Biochemist: The target is an RNA-binding protein whose surface mixes charged side chains with greasy ones. How can an antibody Fv cover the greasy ones without stranding a charge?

Target: MVKPSGFLNEHLDEKVELLLKDGSTIEGTLIGYDDHMNLVLEDSEEKKKDKHRRIGTIVLRGNNVVTINPA

Starting Fv: VH: EVQLQQSGPELVKPGASVKMSCKASGYDFTIGRIHWVKQKPGQGLEWIGYINPKKGRAKYNEKFKGKATLTSDKSSSTAYMELSSLASEDSAVYYCARSSSTSFRTYWGQGTLVTVSA VL: NIMMTQSPSSLAVSAGEKVTMSCKSSQSHSVDDVLLILLAWYQQKPGQSPKLLIYWPSKRDSGVPDRFTGSGSGTDFTLTISSVQAEDLAVYYCHQKQSLYTFGGGTKLEIK

Structure prediction before any mutation:
Amino acid sequence: MVKPSGFLNEHLDEKVELLLKDGSTIEGTLIGYDDHMNLVLEDSEEKKKDKHRRIGTIVLRGNNVVTINPA
Amino acid sequence: EVQLQQSGPELVKPGASVKMSCKASGYDFTIGRIHWVKQKPGQGLEWIGYINPKKGRAKYNEKFKGKATLTSDKSSSTAYMELSSLASEDSAVYYCARSSSTSFRTYWGQGTLVTVSA
Amino acid sequence: NIMMTQSPSSLAVSAGEKVTMSCKSSQSHSVDDVLLILLAWYQQKPGQSPKLLIYWPSKRDSGVPDRFTGSGSGTDFTLTISSVQAEDLAVYYCHQKQSLYTFGGGTKLEIK
Repeated sequence: MVKPSGFLNEHLDEKVELLLKDGSTIEGTLIGYDDHMNLVLEDSEEKKKDKHRRIGTIVLRGNNVVTINPA
Repeated sequence: EVQLQQSGPELVKPGASVKMSCKASGYDFTIGRIHWVKQKPGQGLEWIGYINPKKGRAKYNEKFKGKATLTSDKSSSTAYMELSSLASEDSAVYYCARSSSTSFRTYWGQGTLVTVSA
Repeated sequence: NIMMTQSPSSLAVSAGEKVTMSCKSSQSHSVDDVLLILLAWYQQKPGQSPKLLIYWPSKRDSGVPDRFTGSGSGTDFTLTISSVQAEDLAVYYCHQKQSLYTFGGGTKLEIK
């Protein structure tokens, strides 16, 4: 079994797409993470239904993340 | 164990260029960014830019575009900064720094003193 | 670009006193429950490289004494030293990574 940290480490400085529990998606460049799957994303955009906004650099709490995909 | 060893002090004339180095050890150099920071004597810290050694891509503070050029060499685990067209306002200590992607700790080099003197 | 403004520029206190210093961001980046400000506090003792104290406005780096507390949100952030020690003589910088990377001008702490 591949640990989630191995996947995240391989995608550092790369764009990822996150599906959140509320159904929104966030796309951004992965620049950091911790043991709890809290993620630091740079140049992030939030998409929620037909709404779209740039939200810059954020820390995303791991418990809100449903999926993480390479962008 | 993470260490950033910077090149020694430079005494240079106005109008010249200088290239300084930041040799990394104790981690995979291709993971994470190397940042460069300027500090004039008795003044605060000013971010210059970073380089991503994995892809060789750099990003610059607008104030330093045209002044600083960031490169890296994966085979020697070394990041470089070149400062061009040196003037007295470029006299400063220049730090390289690495942020850990998992702990968010920042590891700093010891600094490189650049003195621009006629 | 986000500008970081620190105040005061310097202060002097006696050992054991409480110190509070301020860092104000020119821009708030608040997005419901998913946004945290990537703000950090650095300590730079004379002749040394900067050292991380506080990140994610309030989380202490390992080995940082409990007397150091970070707080704030939105545009206003503070670093508090509850009982200043002689070894706390330093310049303290706030630093944000939210849009580019900018440092505040610093707060110089002196011990009387």

Structural biologist: The starting design has no reliable pose to tell us. Every structure and effect here comes from a model's assessment of the predicted interface, not from measurement. Numbering is sequential along each chain, and each variant is built on and compared with the incumbent, the best design so far.

Biochemist: What about valine in place of both heavy Arg33 and light Trp56?

Structural biologist: That variant is predicted to bind more weakly. Neither design docks convincingly, so contacts cannot explain why. The start remains the incumbent.

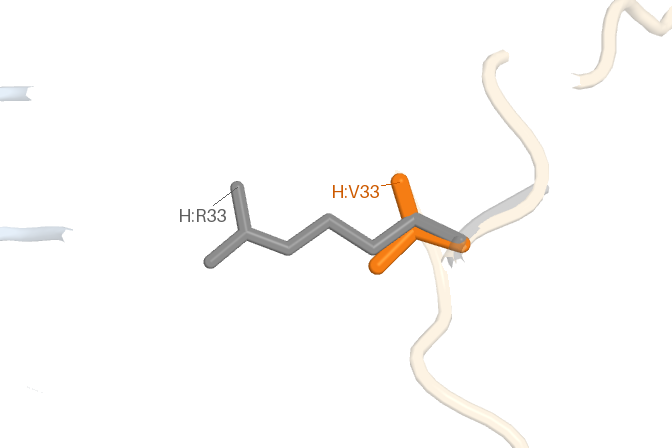
Valine in place of heavy Arg33, with no target residue near enough to draw; close-ups show old side chains gray, new ones orange and target residues blue. These views use one predicted model apiece and draw its polar contacts as dashes; the text goes by what most predictions agree on, which may be fewer bonds.

Biochemist: Tyrosine in place of heavy Phe104, with isoleucine in place of light Leu36?

Structural biologist: Predicted binding is essentially unchanged. A pose does emerge, with the tyrosine against target Val40 and the isoleucine pairing backbones with target Val59, but neither edit is kept.

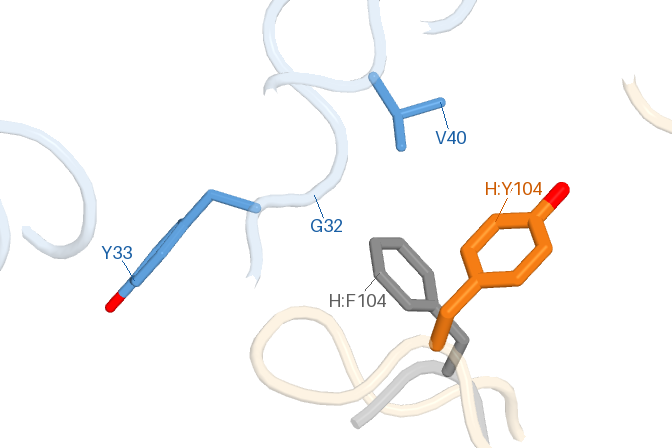
Tyrosine in place of heavy Phe104, with target Gly32, Tyr33 and Val40.

Biochemist: Tyrosine in place of heavy Ser101, and leucine in place of light Gln98?

Structural biologist: The pair is predicted to boost binding and is carried forward. Where the start had no settled pose, the CDR-H3 tyrosine lies against target Leu12, Ile31 and Gly32, hydrogen-bonds to Asp13 and pairs backbones with Tyr33. A ring with a polar tip plausibly suits this mixed patch. The CDR-L3 leucine only grazes target Thr57, though the edits share the credit.

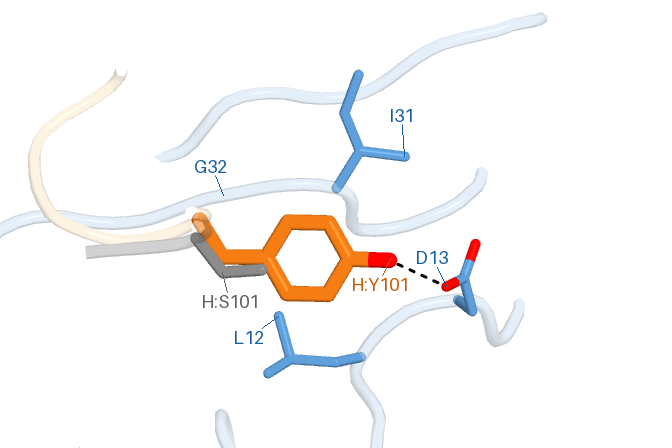
Tyrosine in place of heavy Ser101, with target Leu12, Asp13, Ile31 and Gly32.

Biochemist: Arginine in place of both heavy Lys54 and light Val34, plus phenylalanine in place of light Leu35?

Structural biologist: Predicted binding is improved, and all three stay. The pose shifts. In CDR-L1, the valine only brushed target Val59; the arginine forms salt bridges with target Asp22 and Glu46, hydrogen-bonds to Ser24, rests on Leu20 and Asn64, and pairs backbones with Arg61. The two acids probably offset the nearby positive charge of target Arg53.

Light Leu35 had no lasting contact, whereas phenylalanine covers target Ile58 and Leu60. Heavy position 54 gives up a faint touch on target Glu10.

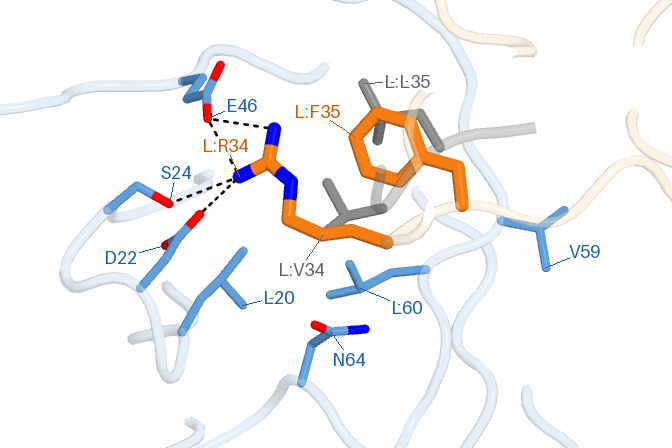
Arginine in place of light Val34 and phenylalanine in place of light Leu35, with target Leu20, Asp22, Ser24, Glu46 and Leu60.

Biochemist: Aspartate in place of heavy Ile31, and alanine in place of light Tyr101?

Structural biologist: These are predicted to strengthen binding, giving a new incumbent. The old side chains skimmed target Leu12 and Glu42, respectively, and the new ones hold no contact. Heavy Arg54 now packs against target Leu12, and heavy Tyr101 against Asp13, so the benefit may be indirect.

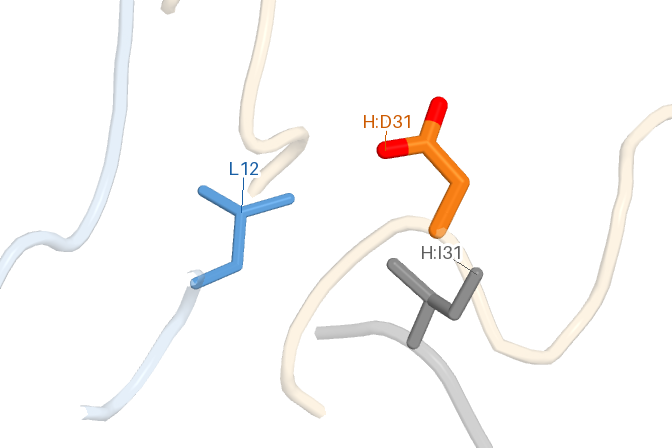
Aspartate in place of heavy Ile31, with target Leu12.

Biochemist: Tyrosine in place of light Phe35, and leucine in place of light Ser99?

Structural biologist: Predicted binding is reduced, so both are dropped. Tyrosine keeps the ring's contacts with target Ile26, Ile58 and Leu60, adding Ile55 and a hydrogen bond to Glu46. Leucine loses serine's slight touch on target Thr57. Farther off, heavy Phe104 leaves target Gly32 and Tyr33, so local gains may come at a cost elsewhere.

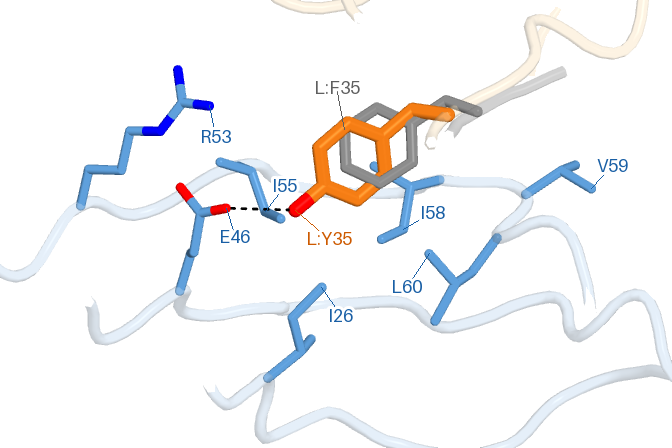
Tyrosine in place of light Phe35, with target Ile26, Glu46, Ile55, Ile58 and Leu60.

Biochemist: Aspartate in place of light Arg34, and leucine in place of light Gln96?

Structural biologist: This variant is predicted to bind much more weakly and is discarded. Aspartate finds a salt bridge with target Arg61, but arginine's whole network disappears, probably because a short acid cannot serve target Asp22 and Glu46. Light position 96 loses only a marginal contact with target Thr57.

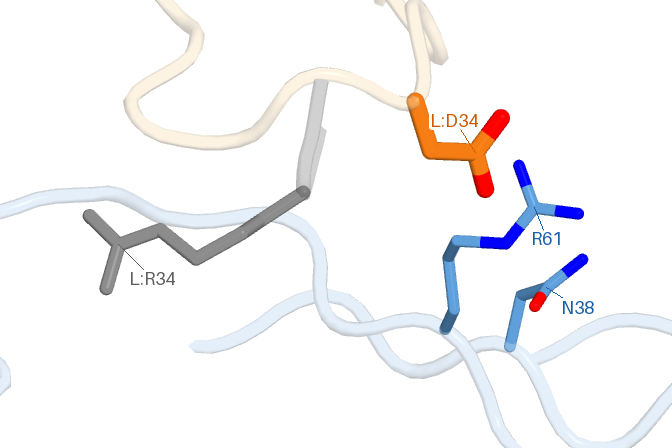
Aspartate in place of light Arg34, with target Asn38 and Arg61.

Biochemist: Asparagine in place of light Leu38, and tyrosine in place of light Ser99?

Structural biologist: The combination is predicted to be neutral, and the incumbent stands. Asparagine sits against target Val59 as leucine did. Tyrosine reaches target Ile31, while light Leu36 loses target Asn38, perhaps an even trade.

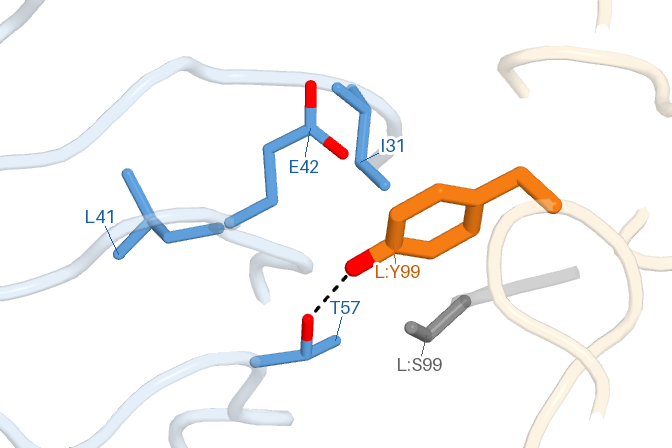
Tyrosine in place of light Ser99, with target Ile31, Leu41, Glu42 and Thr57.

Biochemist: Lysine in place of heavy Asn52, and isoleucine in place of light Leu36?

Structural biologist: They are predicted to diminish binding sharply, and neither survives. Isoleucine reproduces leucine's contacts with target Asn38, Val59 and Arg61, which points suspicion at CDR-H2. There lysine still touches target Asp13 but lacks asparagine's hydrogen bond, and heavy Arg54 and Lys55 lose packing. Fit seems to matter more here than opposite charge.

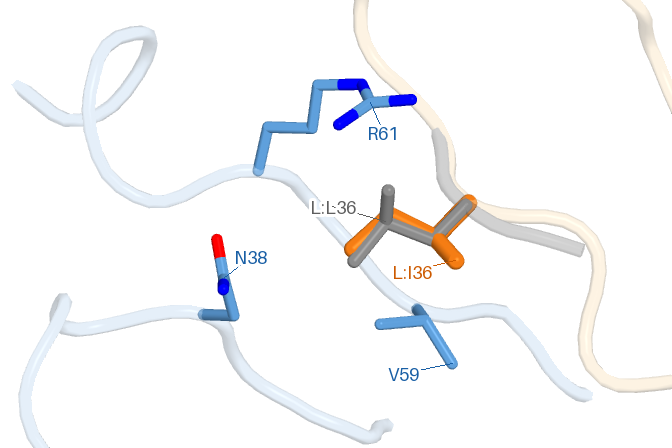
Isoleucine in place of light Leu36, with target Asn38, Val59 and Arg61.

Biochemist: Tryptophan in place of heavy Lys55, and glycine in place of light Asp33?

Structural biologist: Predicted binding is reduced, leaving the incumbent in place. Glycine preserves the backbone hydrogen bond to target Arg61. Tryptophan, however, exchanges lysine's salt bridge with target Glu14 for glancing contacts with Leu12 and Glu14, the likelier cost.

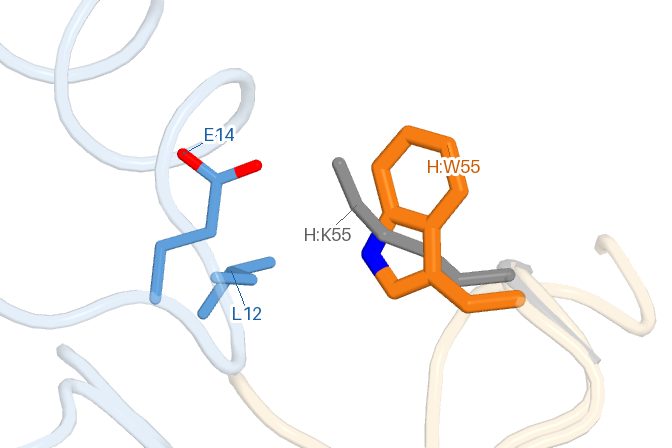
Tryptophan in place of heavy Lys55, with target Leu12 and Glu14.

Biochemist: Leucine in place of heavy Arg33, tyrosine in place of light Phe35, and asparagine in place of light Ser99?

Structural biologist: The trio is predicted to be deleterious and is set aside. The CDR-H1 arginine bridged target Asp13 and Glu42 and leaned on Ile31; leucine, with no polar group to offer the acids, makes no stable contact. Tyrosine again adds target Ile55, now without the hydrogen bond, and asparagine touches the target only lightly.

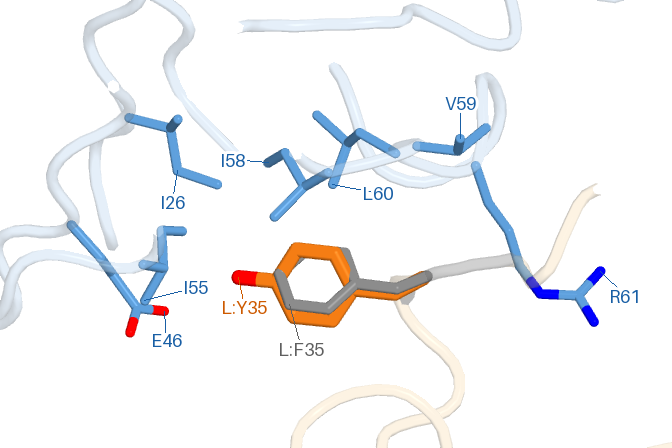
Tyrosine in place of light Phe35, with target Ile26, Ile55, Ile58 and Leu60.

Biochemist: Phenylalanine in place of heavy Tyr50, and glycine in place of heavy Tyr101?

Structural biologist: Predicted binding is about unchanged, so both tyrosines remain. Either ring at heavy position 50 just grazes target Glu42. Glycine surrenders the packing and hydrogen bonds of heavy Tyr101, and the contacts don't explain why that costs so little. That tyrosine appears less essential than it looks.

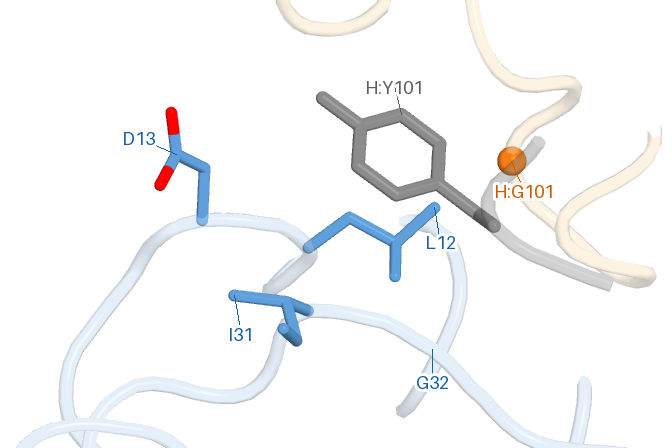
Glycine in place of heavy Tyr101, with target Leu12, Asp13, Ile31 and Gly32.

Biochemist: Lysine in place of heavy Tyr101, and valine in place of light Phe35?

Structural biologist: This pair is predicted to weaken binding greatly and is not kept. Lysine retains target Leu12 and hydrogen-bonds to Asn9, but loses Asp13, Ile31 and Tyr33. Valine reaches only Ile58 of the three target residues under the ring. Since glycine was tolerated at heavy position 101, lost hydrophobic cover is a plausible cause, though the added charge may also hurt.

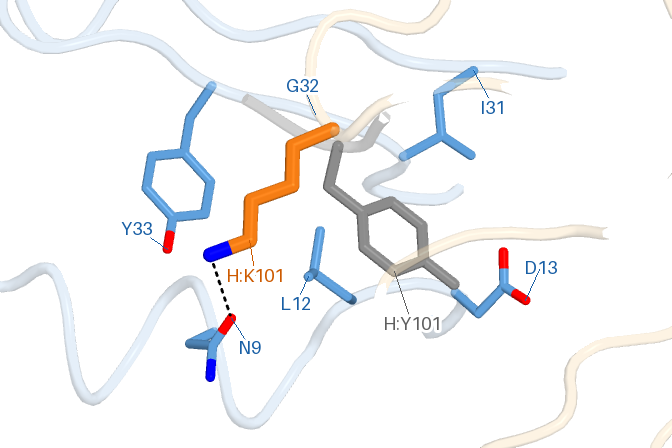
Lysine in place of heavy Tyr101, with target Asn9, Leu12, Asp13, Ile31 and Tyr33.

Biochemist: Lysine in place of heavy Phe104, and isoleucine in place of light Phe35?

Structural biologist: Predicted binding is severely reduced, and the incumbent holds. No credible pose remains. Heavy Phe104 had covered target Gly32, Tyr33, Asp34 and Val40, and light Phe35 the aliphatic patch. Both rings may be anchors, but their joint loss cannot separate them.

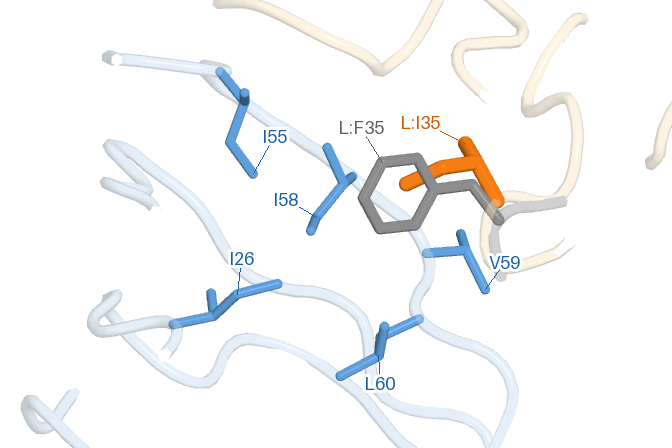
Isoleucine in place of light Phe35, with target Ile26, Ile58 and Leu60.

Biochemist: Lysine in place of heavy Arg57, and leucine in place of heavy Thr102?

Structural biologist: The variant is predicted to bind more weakly, so it is dropped. Lysine loses arginine's hydrogen bond to the backbone of target Asp13. Leucine keeps threonine's contact with target Tyr33 and adds Asp34, perhaps a poor neighbor for a greasy side chain.

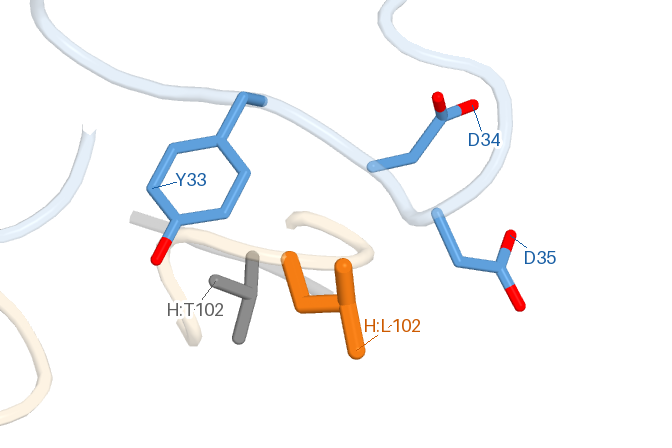
Leucine in place of heavy Thr102, with target Tyr33, Asp34 and Asp35.

Biochemist: Histidine in place of heavy Arg33, and glycine in place of light Leu100?

Structural biologist: This variant is predicted to bind more tightly and becomes the incumbent. Histidine gives up both salt bridges, yet hydrogen-bonds to target Asp13 and stays against Ile31. Heavy Tyr50 and Lys59 now pack against target Glu42, so a compact polar residue may leave its neighbors room. Light position 100 has no steady contact either way, but could contribute indirectly.

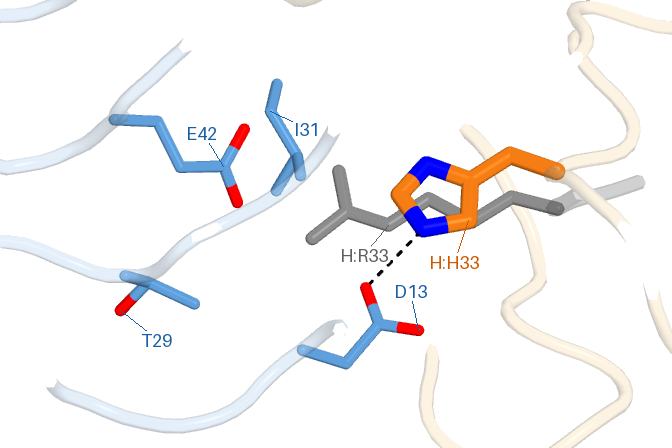
Histidine in place of heavy Arg33, with target Asp13, Thr29, Ile31 and Glu42.

Biochemist: Glutamate in place of heavy Arg57, with leucine in place of heavy Thr102?

Structural biologist: These are predicted to be strongly deleterious and are rejected. Neither residue at heavy position 57 holds a contact in this comparison, though glutamate may be repelled by the acidic surface. Leucine spreads from target Tyr33 onto Asp34, Asn38 and Val40, but the pose moves, and heavy His33 and Asn52 lose contacts with target Asp13.

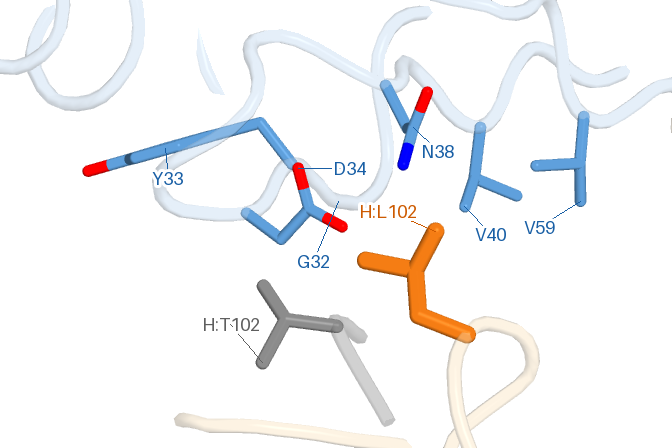
Leucine in place of heavy Thr102, with target Tyr33, Asp34, Asn38 and Val40.

Biochemist: Which design is best overall?

Structural biologist: The incumbent with heavy Asp31, His33, Arg54 and Tyr101, and light Arg34, Phe35, Leu98, Gly100 and Ala101. It is predicted to bind far more tightly than the start, with moderate confidence in its interface.

Final Fv: VH: EVQLQQSGPELVKPGASVKMSCKASGYDFTDGHIHWVKQKPGQGLEWIGYINPRKGRAKYNEKFKGKATLTSDKSSSTAYMELSSLASEDSAVYYCARSSYTSFRTYWGQGTLVTVSA VL: NIMMTQSPSSLAVSAGEKVTMSCKSSQSHSVDDRFLILLAWYQQKPGQSPKLLIYWPSKRDSGVPDRFTGSGSGTDFTLTISSVQAEDLAVYYCHQKLSGATFGGGTKLEIK

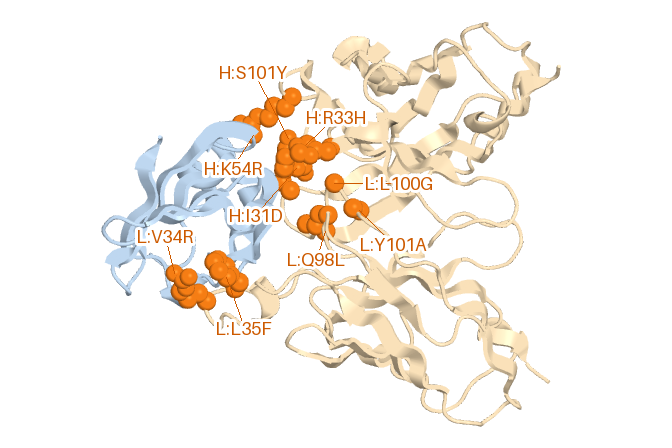
The final complex, with the target pale blue, the binder pale orange and side chains that differ from the start as orange spheres.

Biochemist: So what does this target want?

Structural biologist: With the caution that edits always came in groups, the predictions favor arginine at light 34, reaching target Asp22 and Glu46, and phenylalanine at light 35, covering target Ile26, Ile58 and Leu60. Beside them, light Leu36 pairs backbones with target Val59.

They also favor phenylalanine at heavy 104 over target Tyr33 and Val40, compact hydrogen-bonding residues at heavy 33 and 52 for target Asp13, and lysine at heavy 55 for target Glu14. Heavy Tyr101 makes many contacts but may be dispensable.

They disfavor variants with an acid at light 34 or heavy 57, aliphatic residues at heavy 33 or light 35, lysine at heavy 52, 101 or 104, or leucine at heavy 102. Extra contacts are a poor bargain when they disturb these partnerships.